Q: How does a nanobody grip a site that mixes greasy side chains, charged groups and exposed strand backbone? The target is bacterial hydroxymyristoyl-ACP dehydratase.

Target: MNFEVHRTIDADHPSLLGHFPGAPVVPGVVILDEIVAALTEWREDSRLTAIRAVKFLAPLKPEQPFSICFSVSKEGGGDVNFCCRMEDRVIVEGRLEVCCGTK

Starting nanobody: EVQLVESGGGLVKPGGSLRLSCAASGFPLSDSLNFWFRQAPGKEREFVSAIATGGRLYYADSVKGRFTISRDNAKNSLYLQMNSLRAEDTAVYYCVTFLEEGNTIVDYWGQGTLVTVSS

The two are predicted to dock like this:
Amino acid sequence: MNFEVHRTIDADHPSLLGHFPGAPVVPGVVILDEIVAALTEWREDSRLTAIRAVKFLAPLKPEQPFSICFSVSKEGGGDVNFCCRMEDRVIVEGRLEVCCGTK
Amino acid sequence: EVQLVESGGGLVKPGGSLRLSCAASGFPLSDSLNFWFRQAPGKEREFVSAIATGGRLYYADSVKGRFTISRDNAKNSLYLQMNSLRAEDTAVYYCVTFLEEGNTIVDYWGQGTLVTVSS
């Protein structure tokens, strides 16, 4: 089962204040914020237990659209793989571990 | 060095309130994803609440309207105000932060603070 959303980080995002002026790069934790938000949209009763194996593969600039795609590798599983892409180029990948799906 | 120290747990009757605190050192909380997790006896650990680096707030459905997460950047502290407590809220509550280090994410956990809701 797959789920995909599209996001953009605004240039005036609060977490970008005081960051490298003139050539801003979205911090990895800001991208992770959006990934967690997307998980709650997809499976609002998810019980996130861990974030694993995160790799940031390319920089993201503010105002650049990207997609967040989730895939479940095992049925009934606690693992949700994620991959973010900008124009089909992977910018970050990793895994979210979720509990049992209870409640 | 990164440290998270939780406090504020204790015994409270149903309907009561507690405020949990998590003092962070070694990094600014505003540059990280900050979570409260809990684990009840005999159950798996579960998400309670989170505050994103940009200030967006998240709550598990089971605590919405009763719990409030907040962050004080000047004190570098994370809080969880717990109101209208129920027996099912009994658990060890963990302060957890996720930091970008190099090209990856590293998680840091406090030792936990016990909350017991019992009449």

A: It has to cover the nonpolar patches while giving buried polar groups partners. Every structure and outcome here is computed, not measured. Numbering is sequential along each chain, not an antibody scheme, and each mutant is compared with the parent, the best design so far.

Q: What about the binder's alanine 52 to lysine with aspartate 107 to glutamine?

A: Ala52 in CDR2 rests against target Asp33; Asp107 in CDR3 has no lasting partner. The mutant scores far below the parent. No reliable pose emerges; lysine may crowd the interface, but neither edit is isolated.

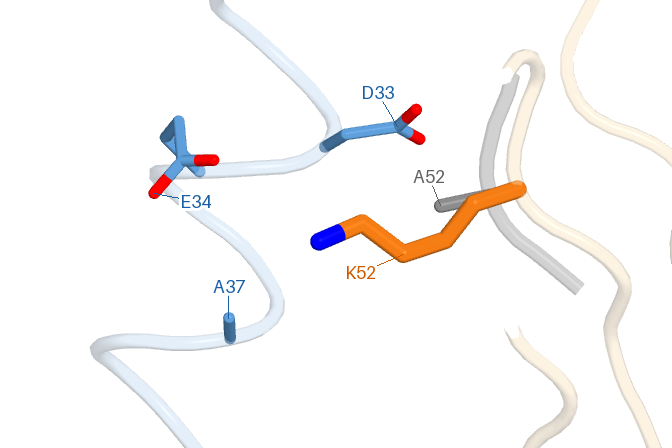
Alanine 52 to lysine, with the old side chain gray, the new one orange, and target Asp33, Glu34 and Ala37 blue. The close-ups each come from a single predicted structure, whose polar contacts are dashed; the discussion ignores those that don't recur across predictions.

Q: Threonine 104 to glutamate, in CDR3?

A: Thr104 hydrogen-bonds to the backbone of target Val54. The edit is predicted to be strongly deleterious. The placement becomes uncertain, perhaps because this parent needs a bond that glutamate cannot donate.

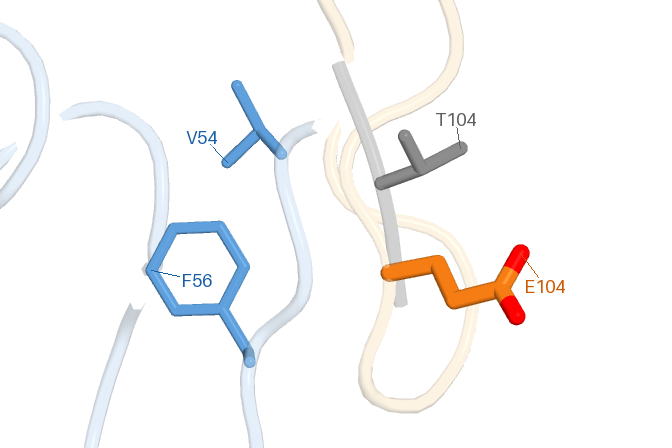
Threonine 104 to glutamate, beside target Val54 and Phe56.

Q: Leucine 33 to methionine, in CDR1?

A: Leu33 lies against target Leu32. Methionine scores below the parent, with no dependable contacts to explain why.

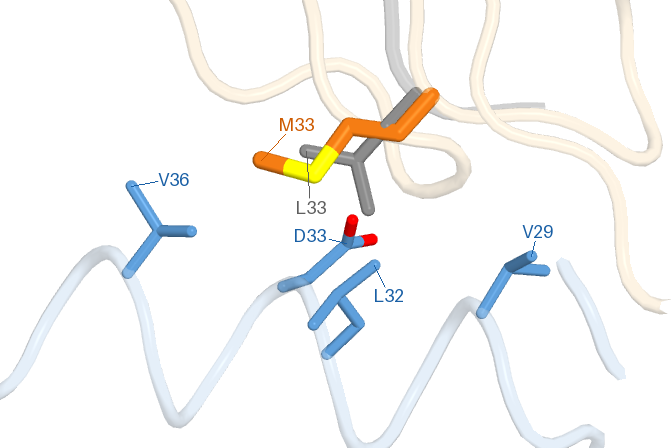
Leucine 33 to methionine, near target Leu32, Asp33 and Val36.

Q: And alanine 52 to isoleucine?

A: Replacing the methyl that meets target Asp33 is predicted to be highly deleterious. The pose is unresolved, but a branched hydrocarbon plausibly fits poorly against that carboxylate.

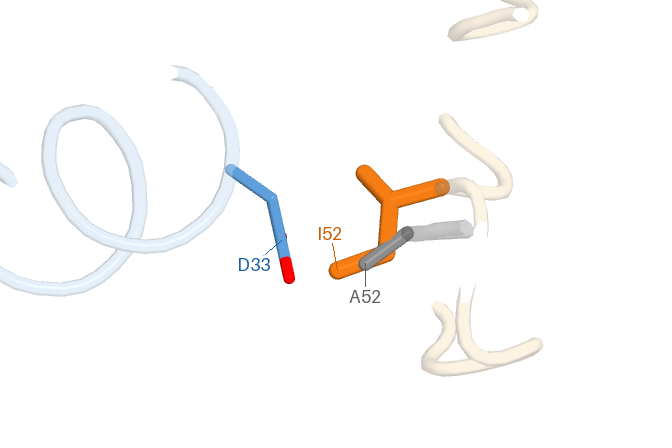
Alanine 52 to isoleucine, beside target Asp33.

Q: Phenylalanine 35 to tyrosine, plus threonine 104 to isoleucine?

A: Phe35 in CDR1 touches target Leu48, and Thr104 bonds to target Val54. Together the edits score far below the parent, without a settled pose. Either burying a new hydroxyl or removing the old one could be responsible.

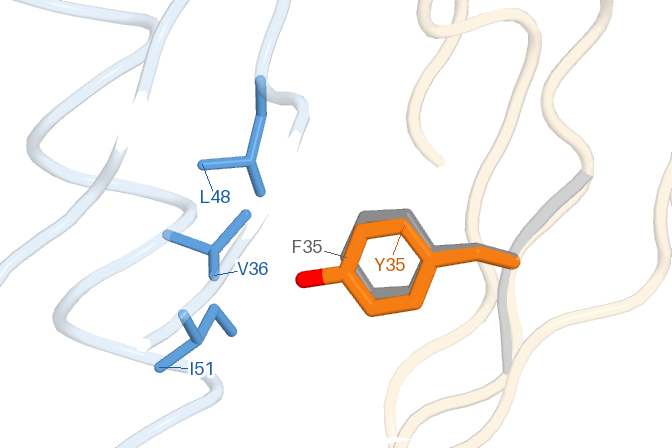
Phenylalanine 35 to tyrosine, overlaid on the parent's pose near target Val36, Leu48 and Ile51.

Q: What about threonine 104 to serine?

A: This keeps a hydroxyl, the group that bonds to target Val54. It is predicted to be strongly deleterious. No clear pose remains; threonine's methyl may help orient the loop in this parent.

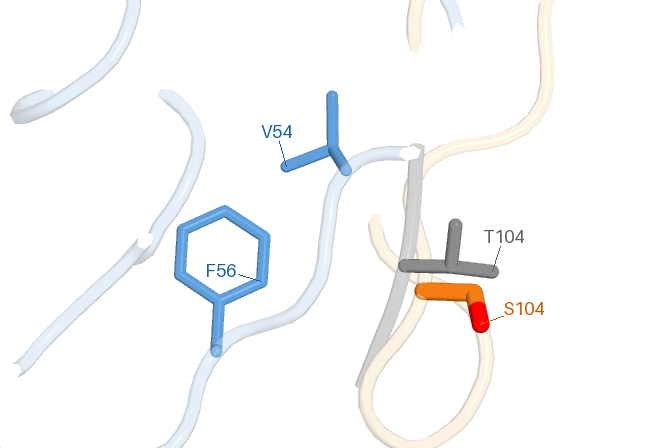
Threonine 104 to serine, beside target Val54 and Phe56.

Q: Tyrosine 58 to asparagine with glutamate 100 to histidine?

A: Tyr58 in CDR2 touches target Thr40. Glu100 in CDR3 bonds to the target's Gly28 backbone and leans on its Phe56. The pair scores far below the parent. It cannot be placed reliably, and losing either set of contacts might explain that.

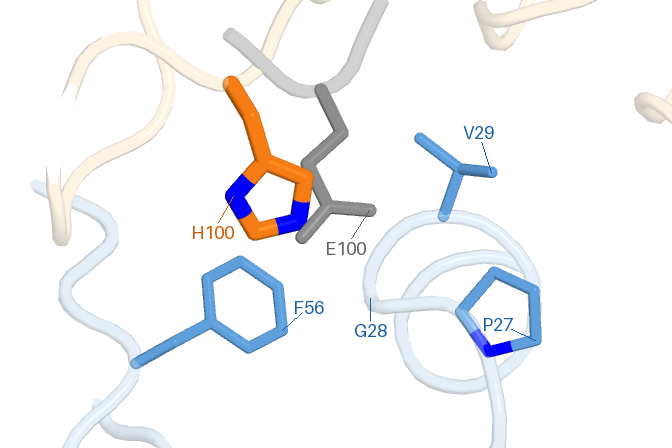
Glutamate 100 to histidine, near target Gly28 and Phe56.

Q: Isoleucine 105 to leucine?

A: Ile105 in CDR3 nestles among target Leu32, Val54 and Phe56. The swap is predicted to be severely deleterious. The pose is uncertain, but since both residues are hydrophobic, branching probably matters.

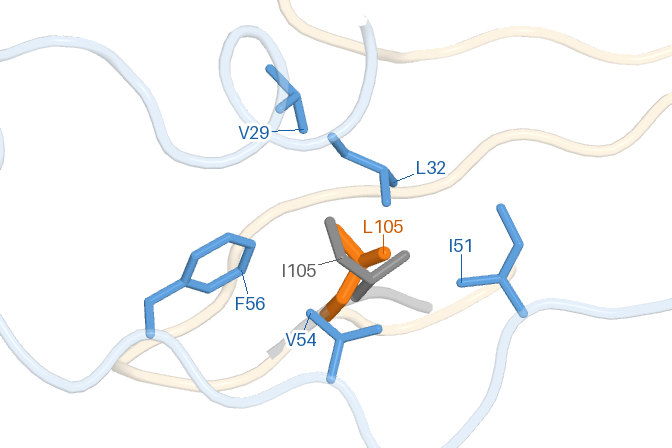
Isoleucine 105 to leucine, among target Leu32, Val54 and Phe56.

Q: Asparagine 103 to glutamine?

A: Asn103 in CDR3 pairs backbone to backbone with target Phe56. Glutamine scores far below the parent and gives no trustworthy pose. A main-chain bond does not explain this; loop shape might.

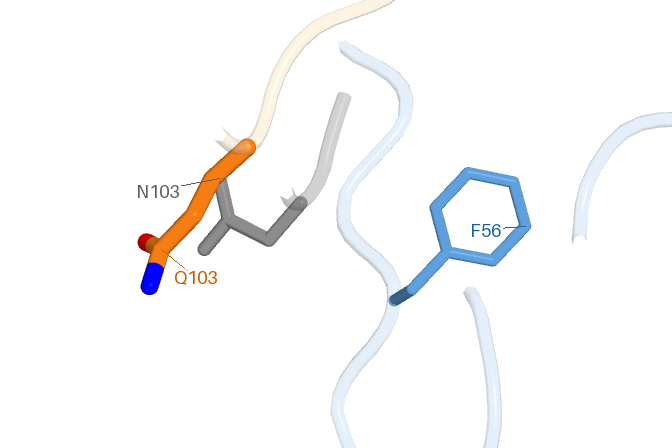
Asparagine 103 to glutamine, overlaid on the parent's pose beside target Phe56.

Q: Arginine 56 to asparagine, in CDR2?

A: Arg56 only grazes target Glu34 and Ala37. The edit is predicted to be strongly deleterious. Placement becomes doubtful, possibly because the acidic target helix favors a positive charge nearby.

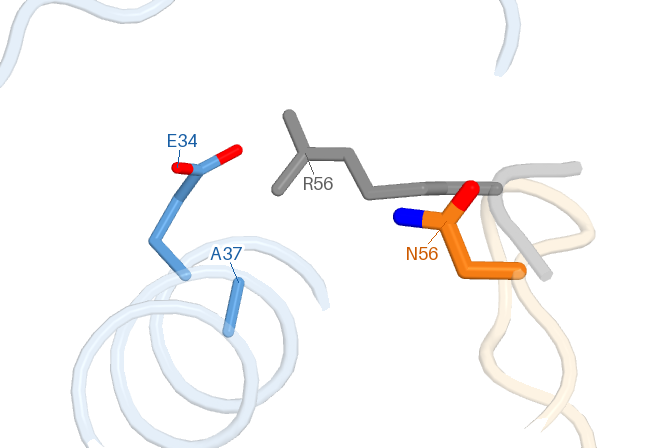
Arginine 56 to asparagine, near target Glu34 and Ala37.

Q: Leucine 99 to asparagine with asparagine 103 to aspartate?

A: In CDR3, Leu99 brushes target Val29, while Asn103 bonds to target Phe56. This mutant scores far below the parent. Without a firm pose or separate edits, the cause stays open.

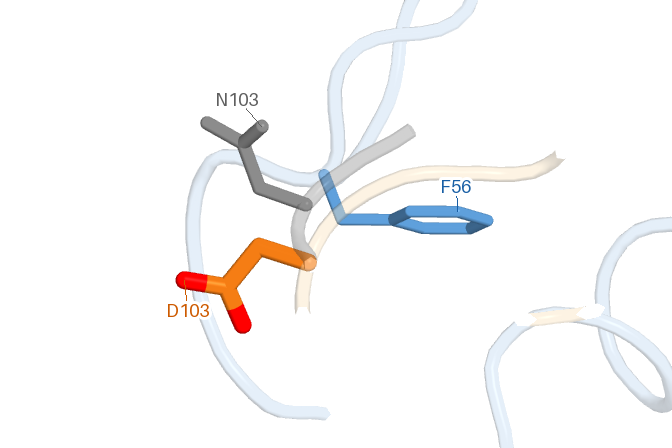
Asparagine 103 to aspartate, overlaid on the parent's pose beside target Phe56.

Q: Alanine 52 to asparagine alongside arginine 56 to asparagine?

A: Both old residues face the target helix around Asp33 and Glu34. The combination is predicted to be highly deleterious, leaving the pose undefined. The arginine edit, costly alone, could account for it.

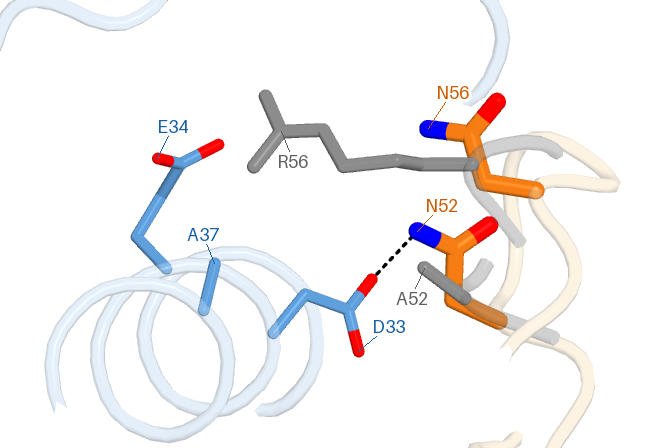
Alanine 52 and arginine 56, each to asparagine, near target Asp33, Glu34 and Ala37.

Q: Arginine 56 to tryptophan with asparagine 103 to aspartate?

A: Arg56 skims that helix, and Asn103 holds the backbone of target Phe56. The mutant scores far below the parent. Its contacts are uncertain, though both edits make the binder more negative, which may suit the helix poorly.

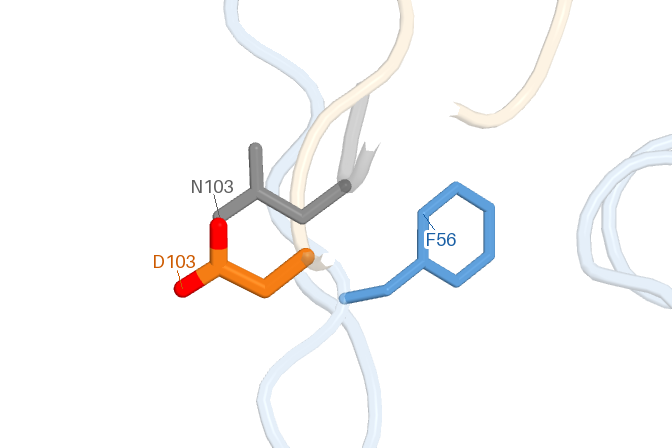
Asparagine 103 to aspartate, beside target Phe56.

Q: Phenylalanine 98 to tyrosine with threonine 104 to glutamate?

A: Phe98 in CDR3 presses on target Ile51, and Thr104 bonds to target Val54. The pair is predicted to be beneficial and becomes the parent.

Tyr98 keeps the packing and adds a hydrogen bond to the backbone of target Ile51, while Glu104 only brushes target Val54 and Phe56. Elsewhere, binder Phe35 reaches target Ile51, binder Arg45 bonds to target Thr49's backbone, and binder Asp107 forms a salt bridge with target Arg52. Since the glutamate alone scores poorly, the gain likely comes from tyrosine's hydroxyl anchoring the binder to the strand.

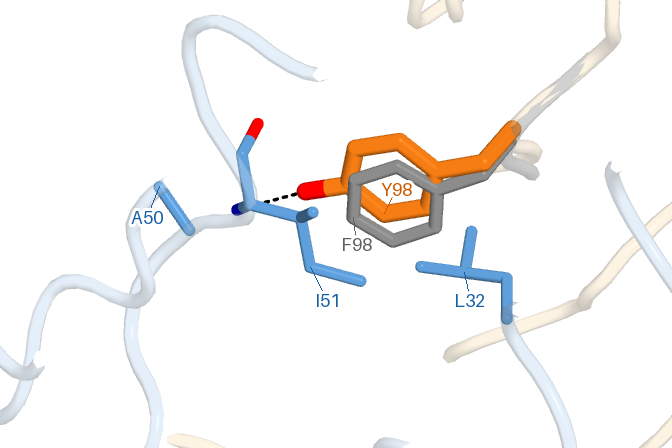
Phenylalanine 98 to tyrosine, near target Leu32, Ala50 and Ile51.

Q: What does leucine 33 to methionine do on this parent?

A: Leu33 still touches target Leu32. The mutant scores above the parent and is carried forward. Met33 spans target Leu32, Asp33 and Val36. Binder Phe47 gains packing and a backbone bond with target Leu48, and target Asp33 trades its contacts with binder Thr53 for a salt bridge with binder Arg56. The same edit is deleterious in the starting design, so flexible methionine may fit along the helix only once the strand is anchored.

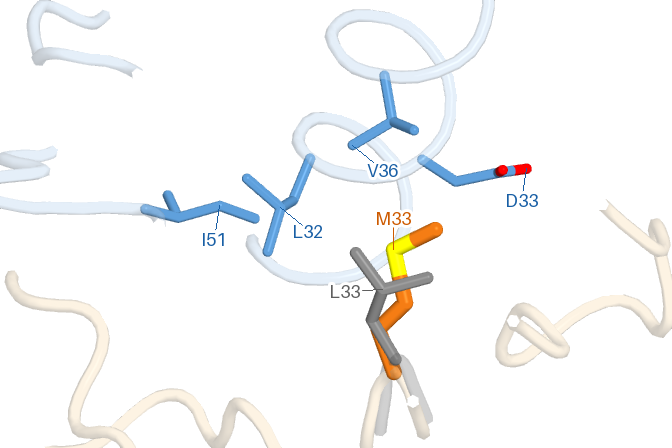
Leucine 33 to methionine, among target Leu32, Asp33, Val36 and Ile51.

Q: Tyrosine 98 to valine?

A: Tyr98 both rests on and bonds to target Ile51. Valine is predicted to be severely deleterious. No convincing pose survives, presumably because valine lacks both the reach and the hydroxyl.

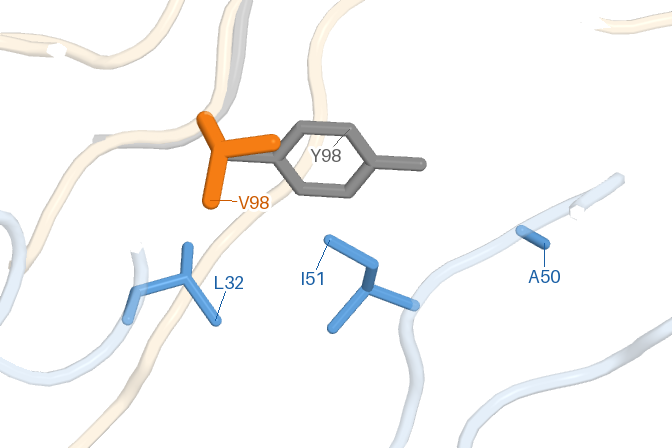
Tyrosine 98 to valine, overlaid on the parent's pose near target Leu32, Ala50 and Ile51.

Q: Tyrosine 58 to histidine?

A: Tyr58 now bonds to the target's Asp33 side chain and its Asp33 and Ala37 backbone, and covers its Val36, Ala37 and Thr40. The edit is predicted to be neutral, so the parent stays. His58 keeps a bond to target Asp33 and contact with Val36 and Ala37, suggesting that a smaller polar ring suffices.

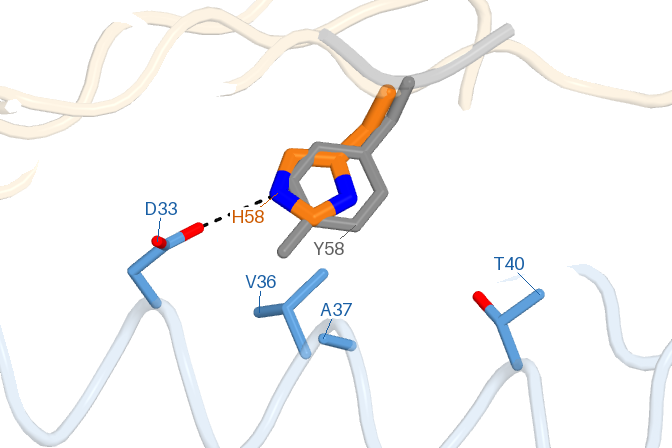
Tyrosine 58 to histidine, against target Asp33, Val36, Ala37 and Thr40.

Q: Tyrosine 58 to tryptophan with tyrosine 98 to methionine?

A: These tyrosines grip the target's helix and its Ile51, respectively. The mutant scores far below the parent and has no reliable placement. Tryptophan's bulk, the missing strand bond or both could be responsible.

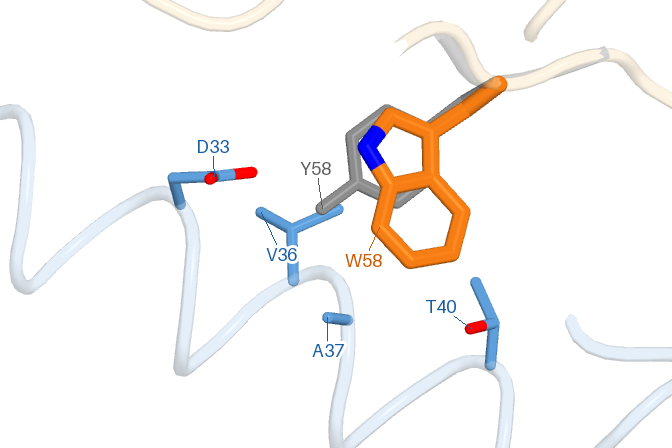
Tyrosine 58 to tryptophan, overlaid on the parent's pose near target Asp33, Val36, Ala37 and Thr40.

Q: Glutamate 104 to serine?

A: In this parent, Glu104 forms a salt bridge with target Lys55. Serine scores about level with the parent and is not kept. It lightly touches target Val54 and Phe56, and binder Ile105 loses its backbone bond to target Val54. Contacts elsewhere may now make this position more forgiving.

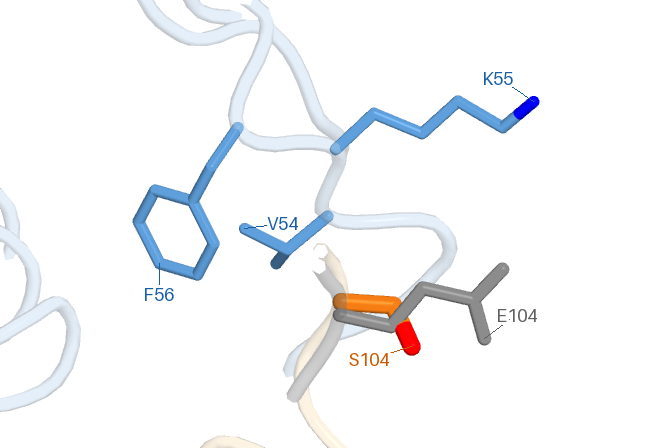
Glutamate 104 to serine, near target Val54, Lys55 and Phe56.

Q: Which design ranks highest overall?

A: The one combining leucine 33 to methionine, phenylalanine 98 to tyrosine and threonine 104 to glutamate. It scores far above the start, and its predicted interface is moderately confident.

Its sequence: EVQLVESGGGLVKPGGSLRLSCAASGFPLSDSMNFWFRQAPGKEREFVSAIATGGRLYYADSVKGRFTISRDNAKNSLYLQMNSLRAEDTAVYYCVTYLEEGNEIVDYWGQGTLVTVSS

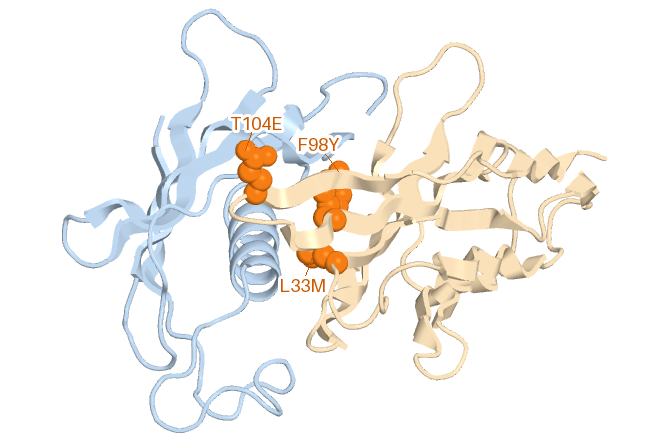
The whole final complex, with the target pale blue, the binder pale orange and the side chains that differ from the start as orange spheres.

Q: So what does this target want from a binder?

A: Along the target's strand and adjoining loop, the predictions favor hydrophobic packing combined with hydrogen bonds to backbone. Binder Tyr98 supplies both at target Ile51, and binder Ile105 does so at target Val54, with binder Asn103 pairing nearby.

Against the helix, they favor a small binder residue at 52, a positive Arg56, a hydrogen-bonding ring such as tyrosine or histidine at 58, and Met33 once Tyr98 and Glu104 are present. In that setting, binder position 104 also accepts serine.

They disfavor bulk at 52, replacing Arg56, losing the ring at 98, and even conservative swaps at 103 and 105. Positions 33 and 104 also warn against assuming that an edit behaves alike in every parent.